# Designing an antibody against a Chromera velia gag domain protein

The target is a retrotransposon gag domain-containing protein from Chromera velia CCMP2878, possibly just one domain of it.

Target sequence: MKYGNKTVQKYTDDFIEKTMQIEDITEANLLHDYLRGLPTDIRLAVKRWGVTGLEAVMTVADEEDQLIRGKRTNGDGHVA

The binder is an antibody Fv with heavy and light chains, each numbered sequentially rather than by an antibody scheme.

Starting design: VH: QVQLQQSGPEVVKPGASVKMSCKASGYTFTSFTMHWVRQKPGQGLDWIGYINPGNGGTDYDEKFKGKATLTSDTSTSTAYMELSSLRSEDTAVYYCARQGFPLIRFIIFQYWGQGTLVTVSS VL: DIVMTQSPDSLAVSLGERVTMNCKSSQSLLLRYSSLHSLAWYQQKPGQSPKLLIYWTSRRASGVPDRFSGSGSGTDFTLTISSVQAEDVAVYYCQQSESGLTFGGGTKLEIK

Backbone model:
């Protein structure tokens, strides 16, 4: 499996694991850092939905990534 | 270093109320929810509820609504639980525990207090 | 409410033996936005507070020895101790937080 095909789900898993090791981090700081690390098209899509809260943002980001990958699967056959 | 120091044991009669404390240190008190867990003698663990010291929000497991009241004092970094109308079946050790990661559907308890034994004896 | 069922209720083994204990949830514990499951294991030694042992099914908490491992997915989860030591005498609890927060009934480990 090539690292160049990272999914938002993998990004989310890595983000959670990394940030659990940081003492005294707030949800607000987590949300800011999470959004900043998303691919630009995913981050913009999440902002258009207007969701609030870290868990809701993670959910929408994953759903948006799956939608984009589904379009690639239907068109060009690439799967992450 | 994160520490949760709970108040000492209580012996009370049926019908009384008790208010116990959990003093937090080593982290920003208002940034993490504080949870409470009951363990009856020889039995397992029951989640009671939580308080968010940052905004005062609380939630309770259904069986503890009306029984437990959770409060906090941010100036002393202390969480409190009051148990009312105590009966003999309320005899248990009561733990405070701090939530680790702030996700609603992923709650783990990295830090626990030492427990407060409440004995309800007639 | 998600019911967490642990088995066996108790077991006794010799030092150095491999131990496996099980936890079954009434619903899937898979998080909606990740590949992780909201399943943790706690160790409670006699007279002590519970201690976080494993989270996300298989990740060891800080300071937890390598002999402890977790596995599983969906609704079926396992805690394994590869070579039981005397200090492992405890009750082990699984916990979910996918919907509400519930603990299993516990598995008591003893040395025979």
């Amino acid at each position: 499996m090539k690292y160049g095909n990272k999914t938002v789900q993998k990004y989310t898993d890595d983000f959670i694991e990394k940030t659990m090791q940081i003492e005294d981090i707030t949800e607000a700081n987590l949300l800011h850092d999470y959004l900043r690390g998303l691919p630009t098209d995913i981050r913009l899509a999440v902002k258009r939905w207007g969701v609030t809260g870290l868990e809701a943002v993670m959910t929408v980001a994953d759903e948006e990534d799956q939608l984009i990958r589904g379009k690639r699967t239907n068109g060009d056959g690439h799967v992450a | 270093q994160v520490q949760l120091q709970q108040s000492g044991p209580e012996v009370v009669k049926p019908g009384a109320s008790v208010k116990m404390s959990c003093k937090a240190s080593g982290y920003t008190f208002t940034s993490f929810t504080m949870h409470w867990v009951r363990q009856k003698p020889g039995q397992g663990l029951d989640w009671i509820g939580y308080i968010n010291p940052g905004n005062g929000g609380t939630d309770y497991d259904e069986k503890f609504k009306g029984k437990a009241t959770l409060t906090s004092d941010t100036s002393t970094s202390t969480a409190y639980m009051e148990l009312s109308s105590l009966r003999s079946e309320d005899t248990a050790v009561y733990y405070c525990a701090r939530q680790g990661f702030p996700l609603i559907r992923f709650i783990i308890f990295q830090y626990w207090g030492q427990g407060t034994l409440v004995t309800v004896s007639s | 409410d998600i019911v967490m069922t642990q088995s066996p209720d108790s077991l006794a083994v010799s030092l150095g033996e491999r131990v496996t204990m099980n936890c079954k949830s009434s619903q899937s514990l898979l998080l909606r936005y990740s590949s992780l499951h909201s399943l943790a294991w706690y160790q409670q030694k006699p007279g002590q507070s519970p201690k976080l042992l494993i989270y996300w099914t298989s990740r060891r908490a800080s300071g937890v020895p390598d002999r402890f491992s977790g596995s599983g997915s969906g609704t079926d989860f396992t805690l394994t101790i590869s070579s039981v030591q005397a200090e492992d005498v405890a009750v082990y609890y699984c916990q979910q937080s996918e919907s509400g927060l519930t603990f299993g009934g516990g598995t008591k480990l003893e040395i025979k």

The target's site combines helices with a loop running from Glu23 to Thr26. Hydrophobic Ile16, Met20, Leu30, Leu54 and Met58 lie among acidic residues such as Asp13, Glu17, Asp24 and Glu55.

Nothing here has been made or tested; all structures and binding effects are predictions. Each design is built on the best so far, called the working design, and compared with it. Binder residues are marked heavy or light; unmarked residues are the target's.

## 1. Heavy 31 and light 33

With heavy serine 31 to alanine and light tyrosine 33 to serine, the binder is predicted to bind less tightly. No reliable pose emerges. Heavy Ser31 only grazes Thr26, whereas light Tyr33, in CDR-L1, hydrogen-bonds to Glu55 and packs against it and Met58. Losing the ring is the likelier cause, though the swaps are not separated.

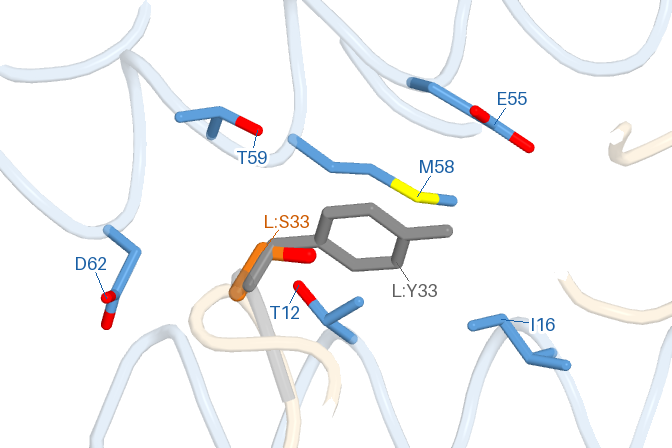
Light tyrosine 33 to serine near Glu55 and Met58, with the old side chain gray, the new one orange and target residues blue. Here and below, any dashes link polar atoms that lie close in one sampled model; the text goes by what most predictions agree on, which may be fewer bonds.

## 2. Heavy 28

Predicted affinity after heavy threonine 28 to serine stands about level with that of the working design. In CDR-H1, threonine hydrogen-bonds to Asp24 through backbone and side chain, while serine makes no lasting contact. Those bonds may contribute little, but the swap is not kept.

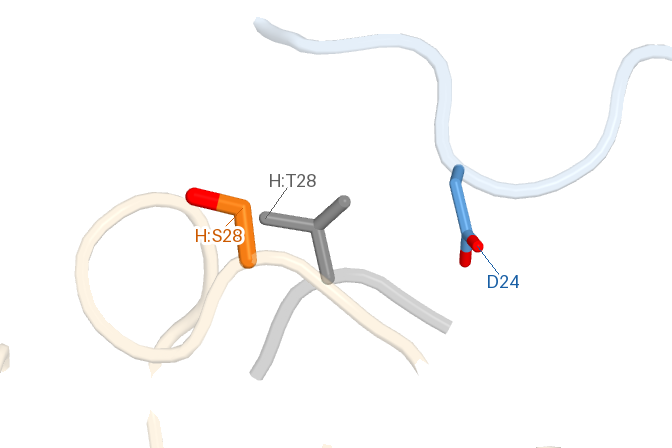
Heavy threonine 28 to serine, with Asp24.

## 3. Light 32

When it comes to light arginine 32 to serine, modelled binding gets better. A salt bridge with Glu63 disappears, and serine merely brushes Gln9, Thr59 and Asp62. Heavy Phe101 gains Leu54, while heavy Leu103 loses Ile16. Perhaps a small side chain lets the loops settle better, outweighing an exposed charge pair. This becomes the working design.

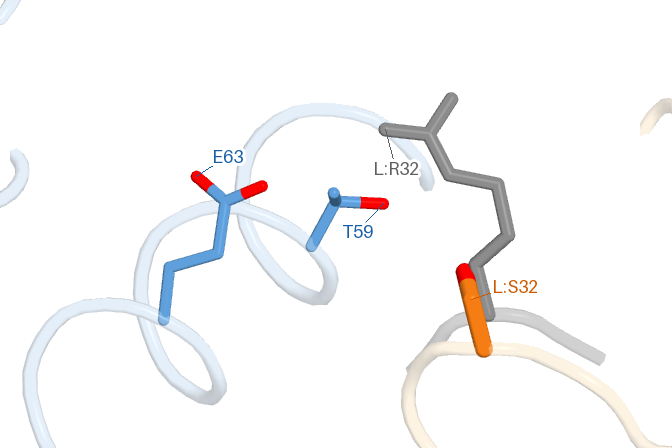
Light arginine 32 to serine, with Thr59 and Glu63.

## 4. Heavy 103 and 111, light 33 and 59

Per the model, combining heavy leucine 103 to proline, heavy tyrosine 111 to threonine, light tyrosine 33 to serine and light arginine 59 to tyrosine probably impairs recognition severely. The binder cannot be placed confidently. The original residues supply, respectively, packing on Leu54 and Glu55, a hydrogen bond to Glu23, contacts with Glu55 and Met58, and a salt bridge to Glu17. Any could matter.

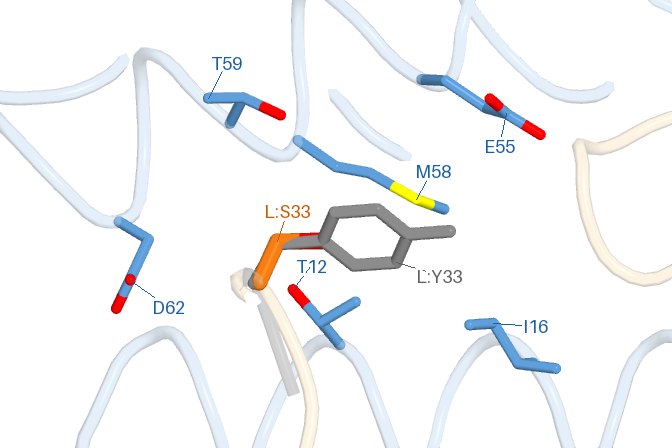
Light tyrosine 33 to serine, with Glu55, Met58 and nearby target residues.

## 5. Heavy 103 and light 34

With heavy leucine 103 to asparagine and light serine 34 to methionine, binding is expected to decrease sharply. The pose becomes uncertain. Asparagine puts a polar amide where leucine, in CDR-H3, meets Leu54, plausibly a poor match. Methionine adds bulk where light Ser34 makes a backbone hydrogen bond to Gln9.

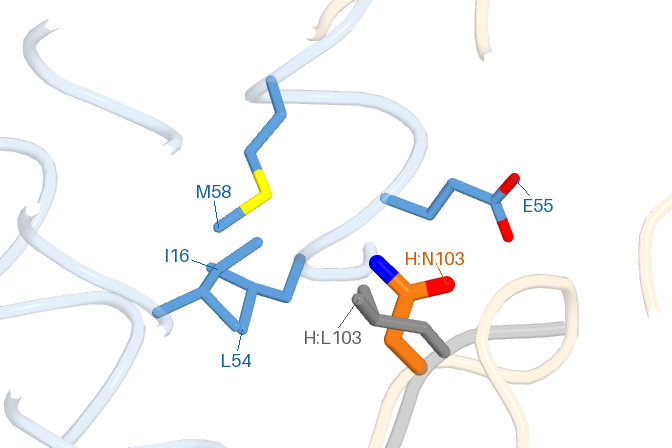
Heavy leucine 103 to asparagine, with Ile16, Leu54, Glu55 and Met58.

## 6. Heavy 108

I'd call heavy isoleucine 108 to valine a predicted loser for binding. Both residues pack against Met20, but neighbouring contacts shift: heavy Phe101 loses Leu30 and Leu54, heavy Phe106 trades Met20 for Ile16, and heavy Leu103 regains Ile16. Isoleucine's extra carbon may help brace CDR-H3.

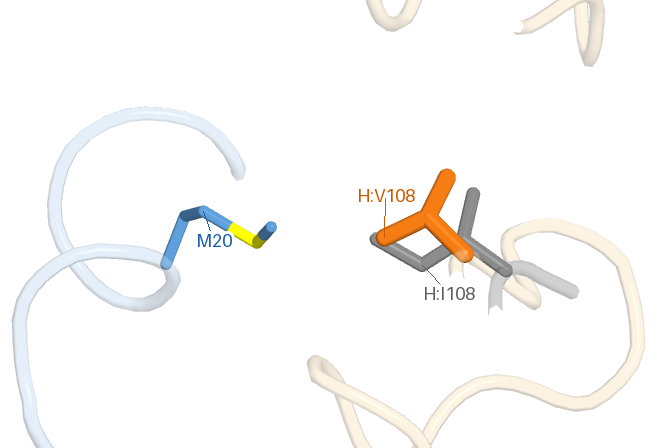
Heavy isoleucine 108 to valine, with Met20.

## 7. Heavy 98, 104 and 106, light 34

With heavy arginine 98 to glutamate, heavy isoleucine 104 to leucine, heavy phenylalanine 106 to leucine and light serine 34 to glycine, the modelled binder holds far less tightly. No dependable pose remains. Heavy Arg98 pairs with Glu23, so reversing its charge could cause repulsion. The other swaps alter residues touching Glu55, Met20 and Gln9, and their effects cannot be disentangled.

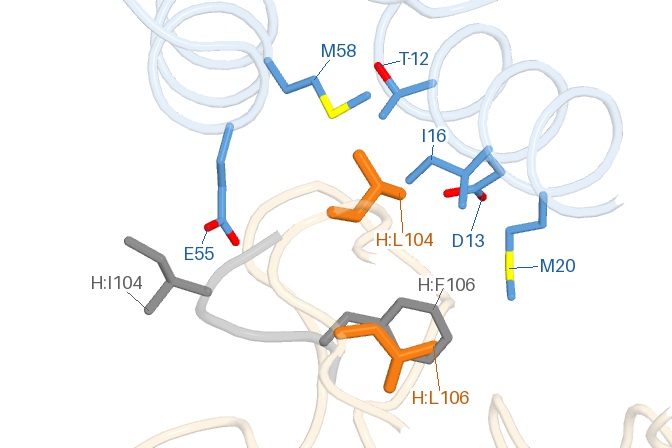
Heavy isoleucine 104 to leucine and phenylalanine 106 to leucine, laid onto the earlier design's pose, with Ile16, Met20 and Glu55.

## 8. Light 32

Computed affinity after light serine 32 to threonine falls below that of the working design. Threonine still skims Thr59 and Asp62. However, heavy Phe101 loses Leu54, heavy Phe106 loses Met20 and heavy Leu103 regains Ile16, partly reversing the shifts in design 3. Even an added methyl group may disturb the fit here.

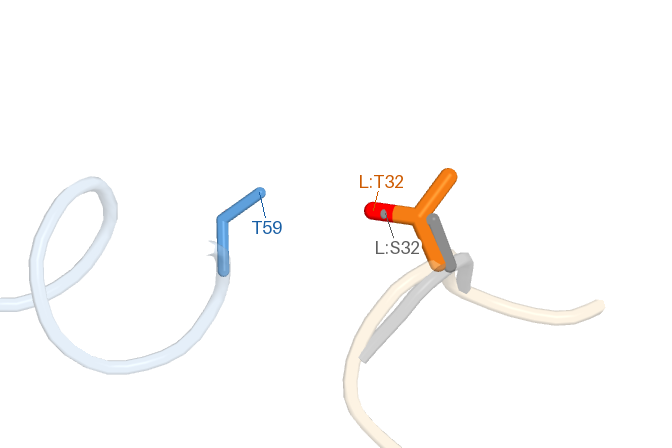
Light serine 32 to threonine, with Thr59.

## 9. Heavy 101, light 33, 34 and 36

For heavy phenylalanine 101 to alanine, light tyrosine 33 to tryptophan, light serine 34 to asparagine and light leucine 36 to asparagine, predicted binding gets much worse. The model finds no convincing placement. Alanine cannot fill the space phenylalanine occupies against Ile16, Thr19, Met20, Leu30 and Leu54. The light swaps also alter residues facing Glu55, Gln9 and Asp13, so the cause may be shared.

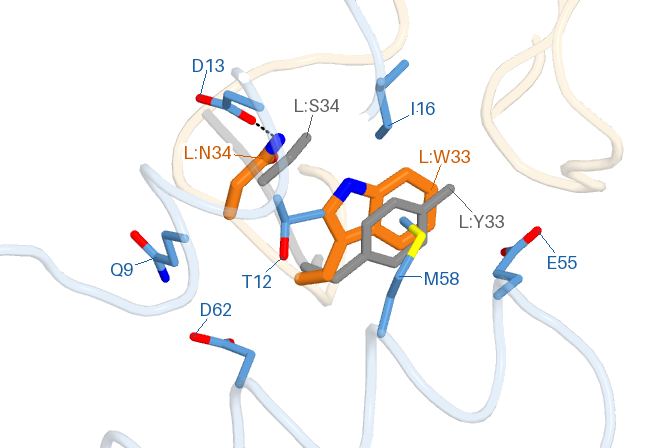
Light tyrosine 33 to tryptophan and serine 34 to asparagine, with Gln9, Asp13, Glu55 and Met58.

## 10. Light 34 and 59

Per the model, light serine 34 to tyrosine with light arginine 59 to tyrosine probably weakens recognition greatly. The resulting pose is unreliable. A ring may crowd the spot where light Ser34 approaches Gln9, and tyrosine cannot replace the CDR-L2 salt bridge from light Arg59 to Glu17.

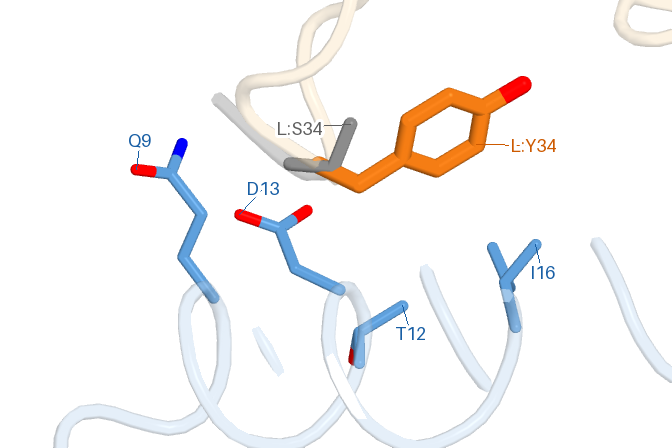
Light serine 34 to tyrosine, with Gln9, Thr12, Asp13 and Ile16.

## 11. Heavy 31, 32 and 101, light 98

With heavy serine 31 to asparagine, heavy phenylalanine 32 to tyrosine, heavy phenylalanine 101 to isoleucine and light glutamate 98 to leucine, binding is expected to increase. Two CDR-H1 positions without steady contacts in the working design now engage the target's loop. Heavy Asn31 hydrogen-bonds to Asp24 and packs against Thr26. Heavy Tyr32 rests on Asp24 and hydrogen-bonds to the backbone of Asp24 and Ile25, presumably through its new hydroxyl.

Heavy Ile101 keeps Ile16, Thr19 and Leu54 but gives up Met20 and Leu30. Light 98 makes no steady contact either way. The loop bonds are a plausible explanation, though no swap is isolated. All four enter the working design.

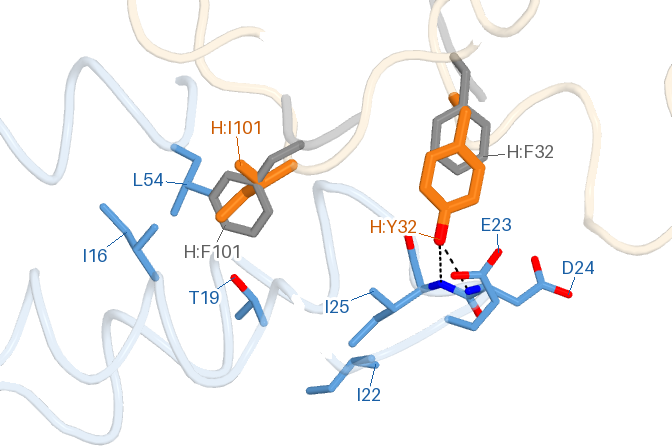
Heavy phenylalanine 101 to isoleucine and phenylalanine 32 to tyrosine, with Ile16, Thr19, Asp24, Ile25 and Leu54.

## 12. Light 33 and 55

I'd call light tyrosine 33 to leucine with light tyrosine 55 to serine a large predicted loss. Leucine packs against Met58 and Thr59 but cannot hydrogen-bond to Glu55. In the framework, serine hardly reaches Met20, which tyrosine covers. A new salt bridge from heavy Arg105 to Glu55 apparently fails to compensate.

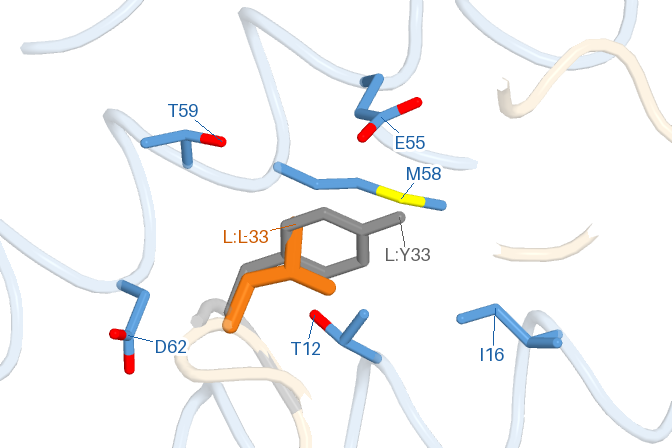
Light tyrosine 33 to leucine, with Glu55, Met58 and Thr59.

## 13. Heavy 103

With heavy leucine 103 to serine, the binder is predicted to bind less tightly. Leucine now packs against Ile16, Leu54, Glu55 and Met58; serine holds none of them. The bonds from heavy Arg98 to Glu23 and from the heavy Ile104 backbone to Glu55 also vanish, though other contacts form. This single swap suggests the patch needs hydrophobic bulk, consistent with designs 4 and 5.

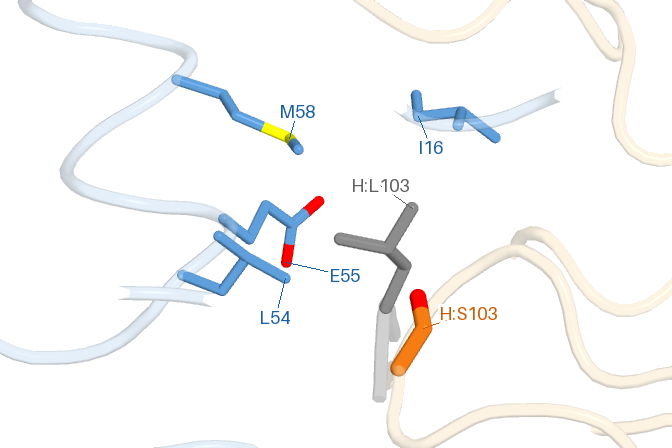
Heavy leucine 103 to serine, with Ile16, Leu54, Glu55 and Met58.

## 14. Heavy 111

Predicted affinity after heavy tyrosine 111 to lysine stands roughly level with that of the working design. Tyrosine by now only grazes Glu23, and lysine forms no lasting contact despite its complementary charge. The position seems peripheral, and tyrosine stays.

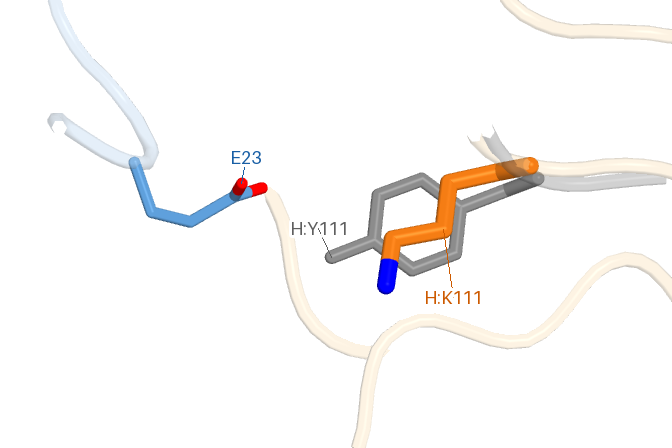
Heavy tyrosine 111 to lysine, with Glu23.

## 15. Heavy 27 and light 36

When it comes to heavy tyrosine 27 to asparagine with light leucine 36 to valine, modelled binding gets far worse. Asparagine turns slight contact into a hydrogen bond to the Glu23 backbone and packing on Asp24. Valine withdraws from Asp13, and heavy Arg98 loses its salt bridge to Glu23. These mixed changes do not readily explain so large a drop.

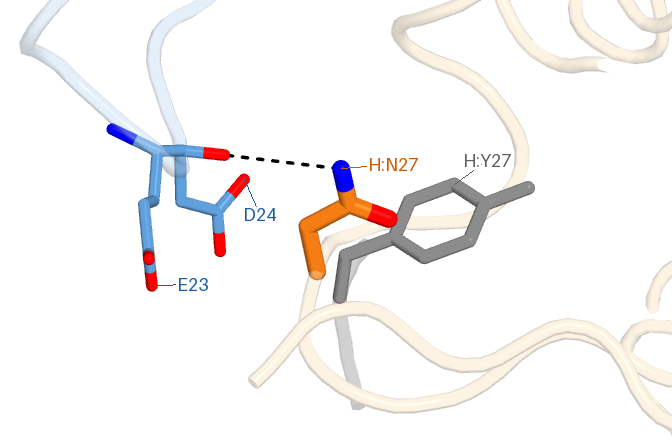
Heavy tyrosine 27 to asparagine, with Glu23 and Asp24.

## 16. Heavy 102, light 32, 33 and 35

Per the model, heavy proline 102 to alanine, light serine 32 to aspartate, light tyrosine 33 to asparagine and light serine 35 to phenylalanine together probably damage recognition badly. No trustworthy pose results. Proline's packing against Glu27, Leu30 and Leu54 is at stake, as is tyrosine's hold on Glu55. Aspartate may repel Asp62, and phenylalanine lacks the hydroxyl that bonds to Asp13.

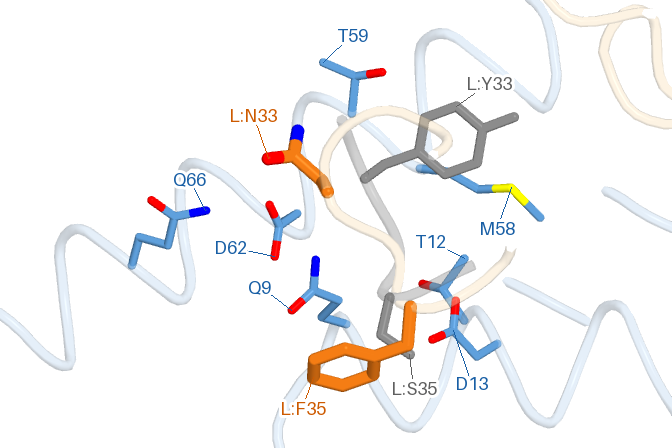
Light tyrosine 33 to asparagine and serine 35 to phenylalanine, with Asp13, Met58 and Asp62.

## 17. Heavy 100 and 106

With heavy glycine 100 to serine and heavy phenylalanine 106 to leucine, binding is expected to increase. Phenylalanine only skims Ile16 and Met20, whereas leucine packs against Ile16. Light Leu36 joins it there, although heavy Tyr32 loses its bond to Ile25. Heavy 100 makes no steady contact before or after, but serine might stiffen the loop.

The same leucine appears in design 7, suggesting that the other swaps or the different background account for that loss. Both swaps enter the working design.

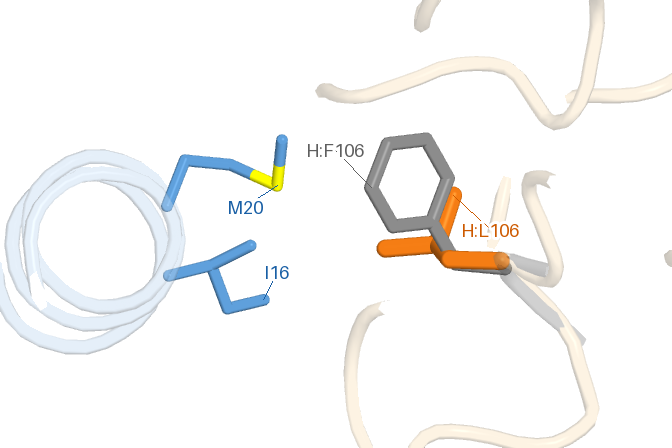
Heavy phenylalanine 106 to leucine, with Ile16 and Met20.

## 18. Light 31 and 33

I'd call light leucine 31 to valine with light tyrosine 33 to arginine a big predicted loser. Light 31 has no steady target contact in either form. Arginine forms salt bridges with Asp62 and Glu63 but abandons Glu55, Met58 and Thr59, and heavy Leu103 also loses Met58. The charge pairs seem a poor substitute for tyrosine's packing and hydrogen bond.

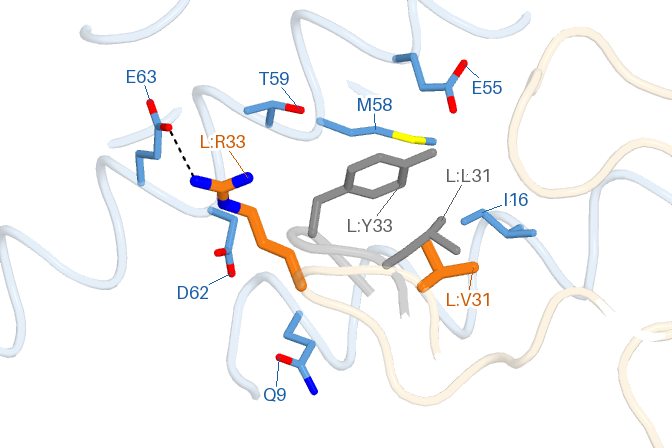
Light tyrosine 33 to arginine and leucine 31 to valine, with Glu55, Met58, Asp62 and Glu63.

## What the target wants

Design 17 is the best overall, carrying the swaps from designs 3, 11 and 17. It has a confidently modelled interface and is predicted to bind far better than the start.

Final design: VH: QVQLQQSGPEVVKPGASVKMSCKASGYTFTNYTMHWVRQKPGQGLDWIGYINPGNGGTDYDEKFKGKATLTSDTSTSTAYMELSSLRSEDTAVYYCARQSIPLIRLIIFQYWGQGTLVTVSS VL: DIVMTQSPDSLAVSLGERVTMNCKSSQSLLLSYSSLHSLAWYQQKPGQSPKLLIYWTSRRASGVPDRFSGSGSGTDFTLTISSVQAEDVAVYYCQQSLSGLTFGGGTKLEIK

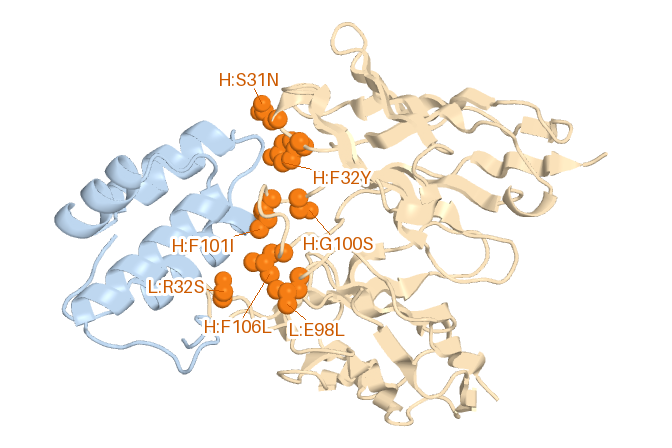
The final complex, with the target pale blue, the binder pale orange and side chains that differ from the start as orange spheres.

The predictions favor a hydrophobic CDR-H3: leucine at heavy 103 against Ile16, Leu54 and Met58, and isoleucine at heavy 108 against Met20. Heavy Ile101, Pro102 and Leu106 extend this surface, while light Tyr55 and Trp56 also cover Met20.

Around it, they favor hydrogen bonds to acidic residues: heavy Asn31 and Tyr32 at Asp24, light Ser34 and Ser35 at Asp13, and light Tyr33 at Glu55. Every design replacing light Tyr33 or Ser34 fares worse, though always with other swaps present. Heavy Arg105 and light Arg59 supply salt bridges to Glu55 and Glu17.

The predictions argue against small or polar residues at heavy 103, shortening heavy 108, and enlarging serine at light 32. Above all, they discourage trading close packing for salt bridges at the site's acidic edge.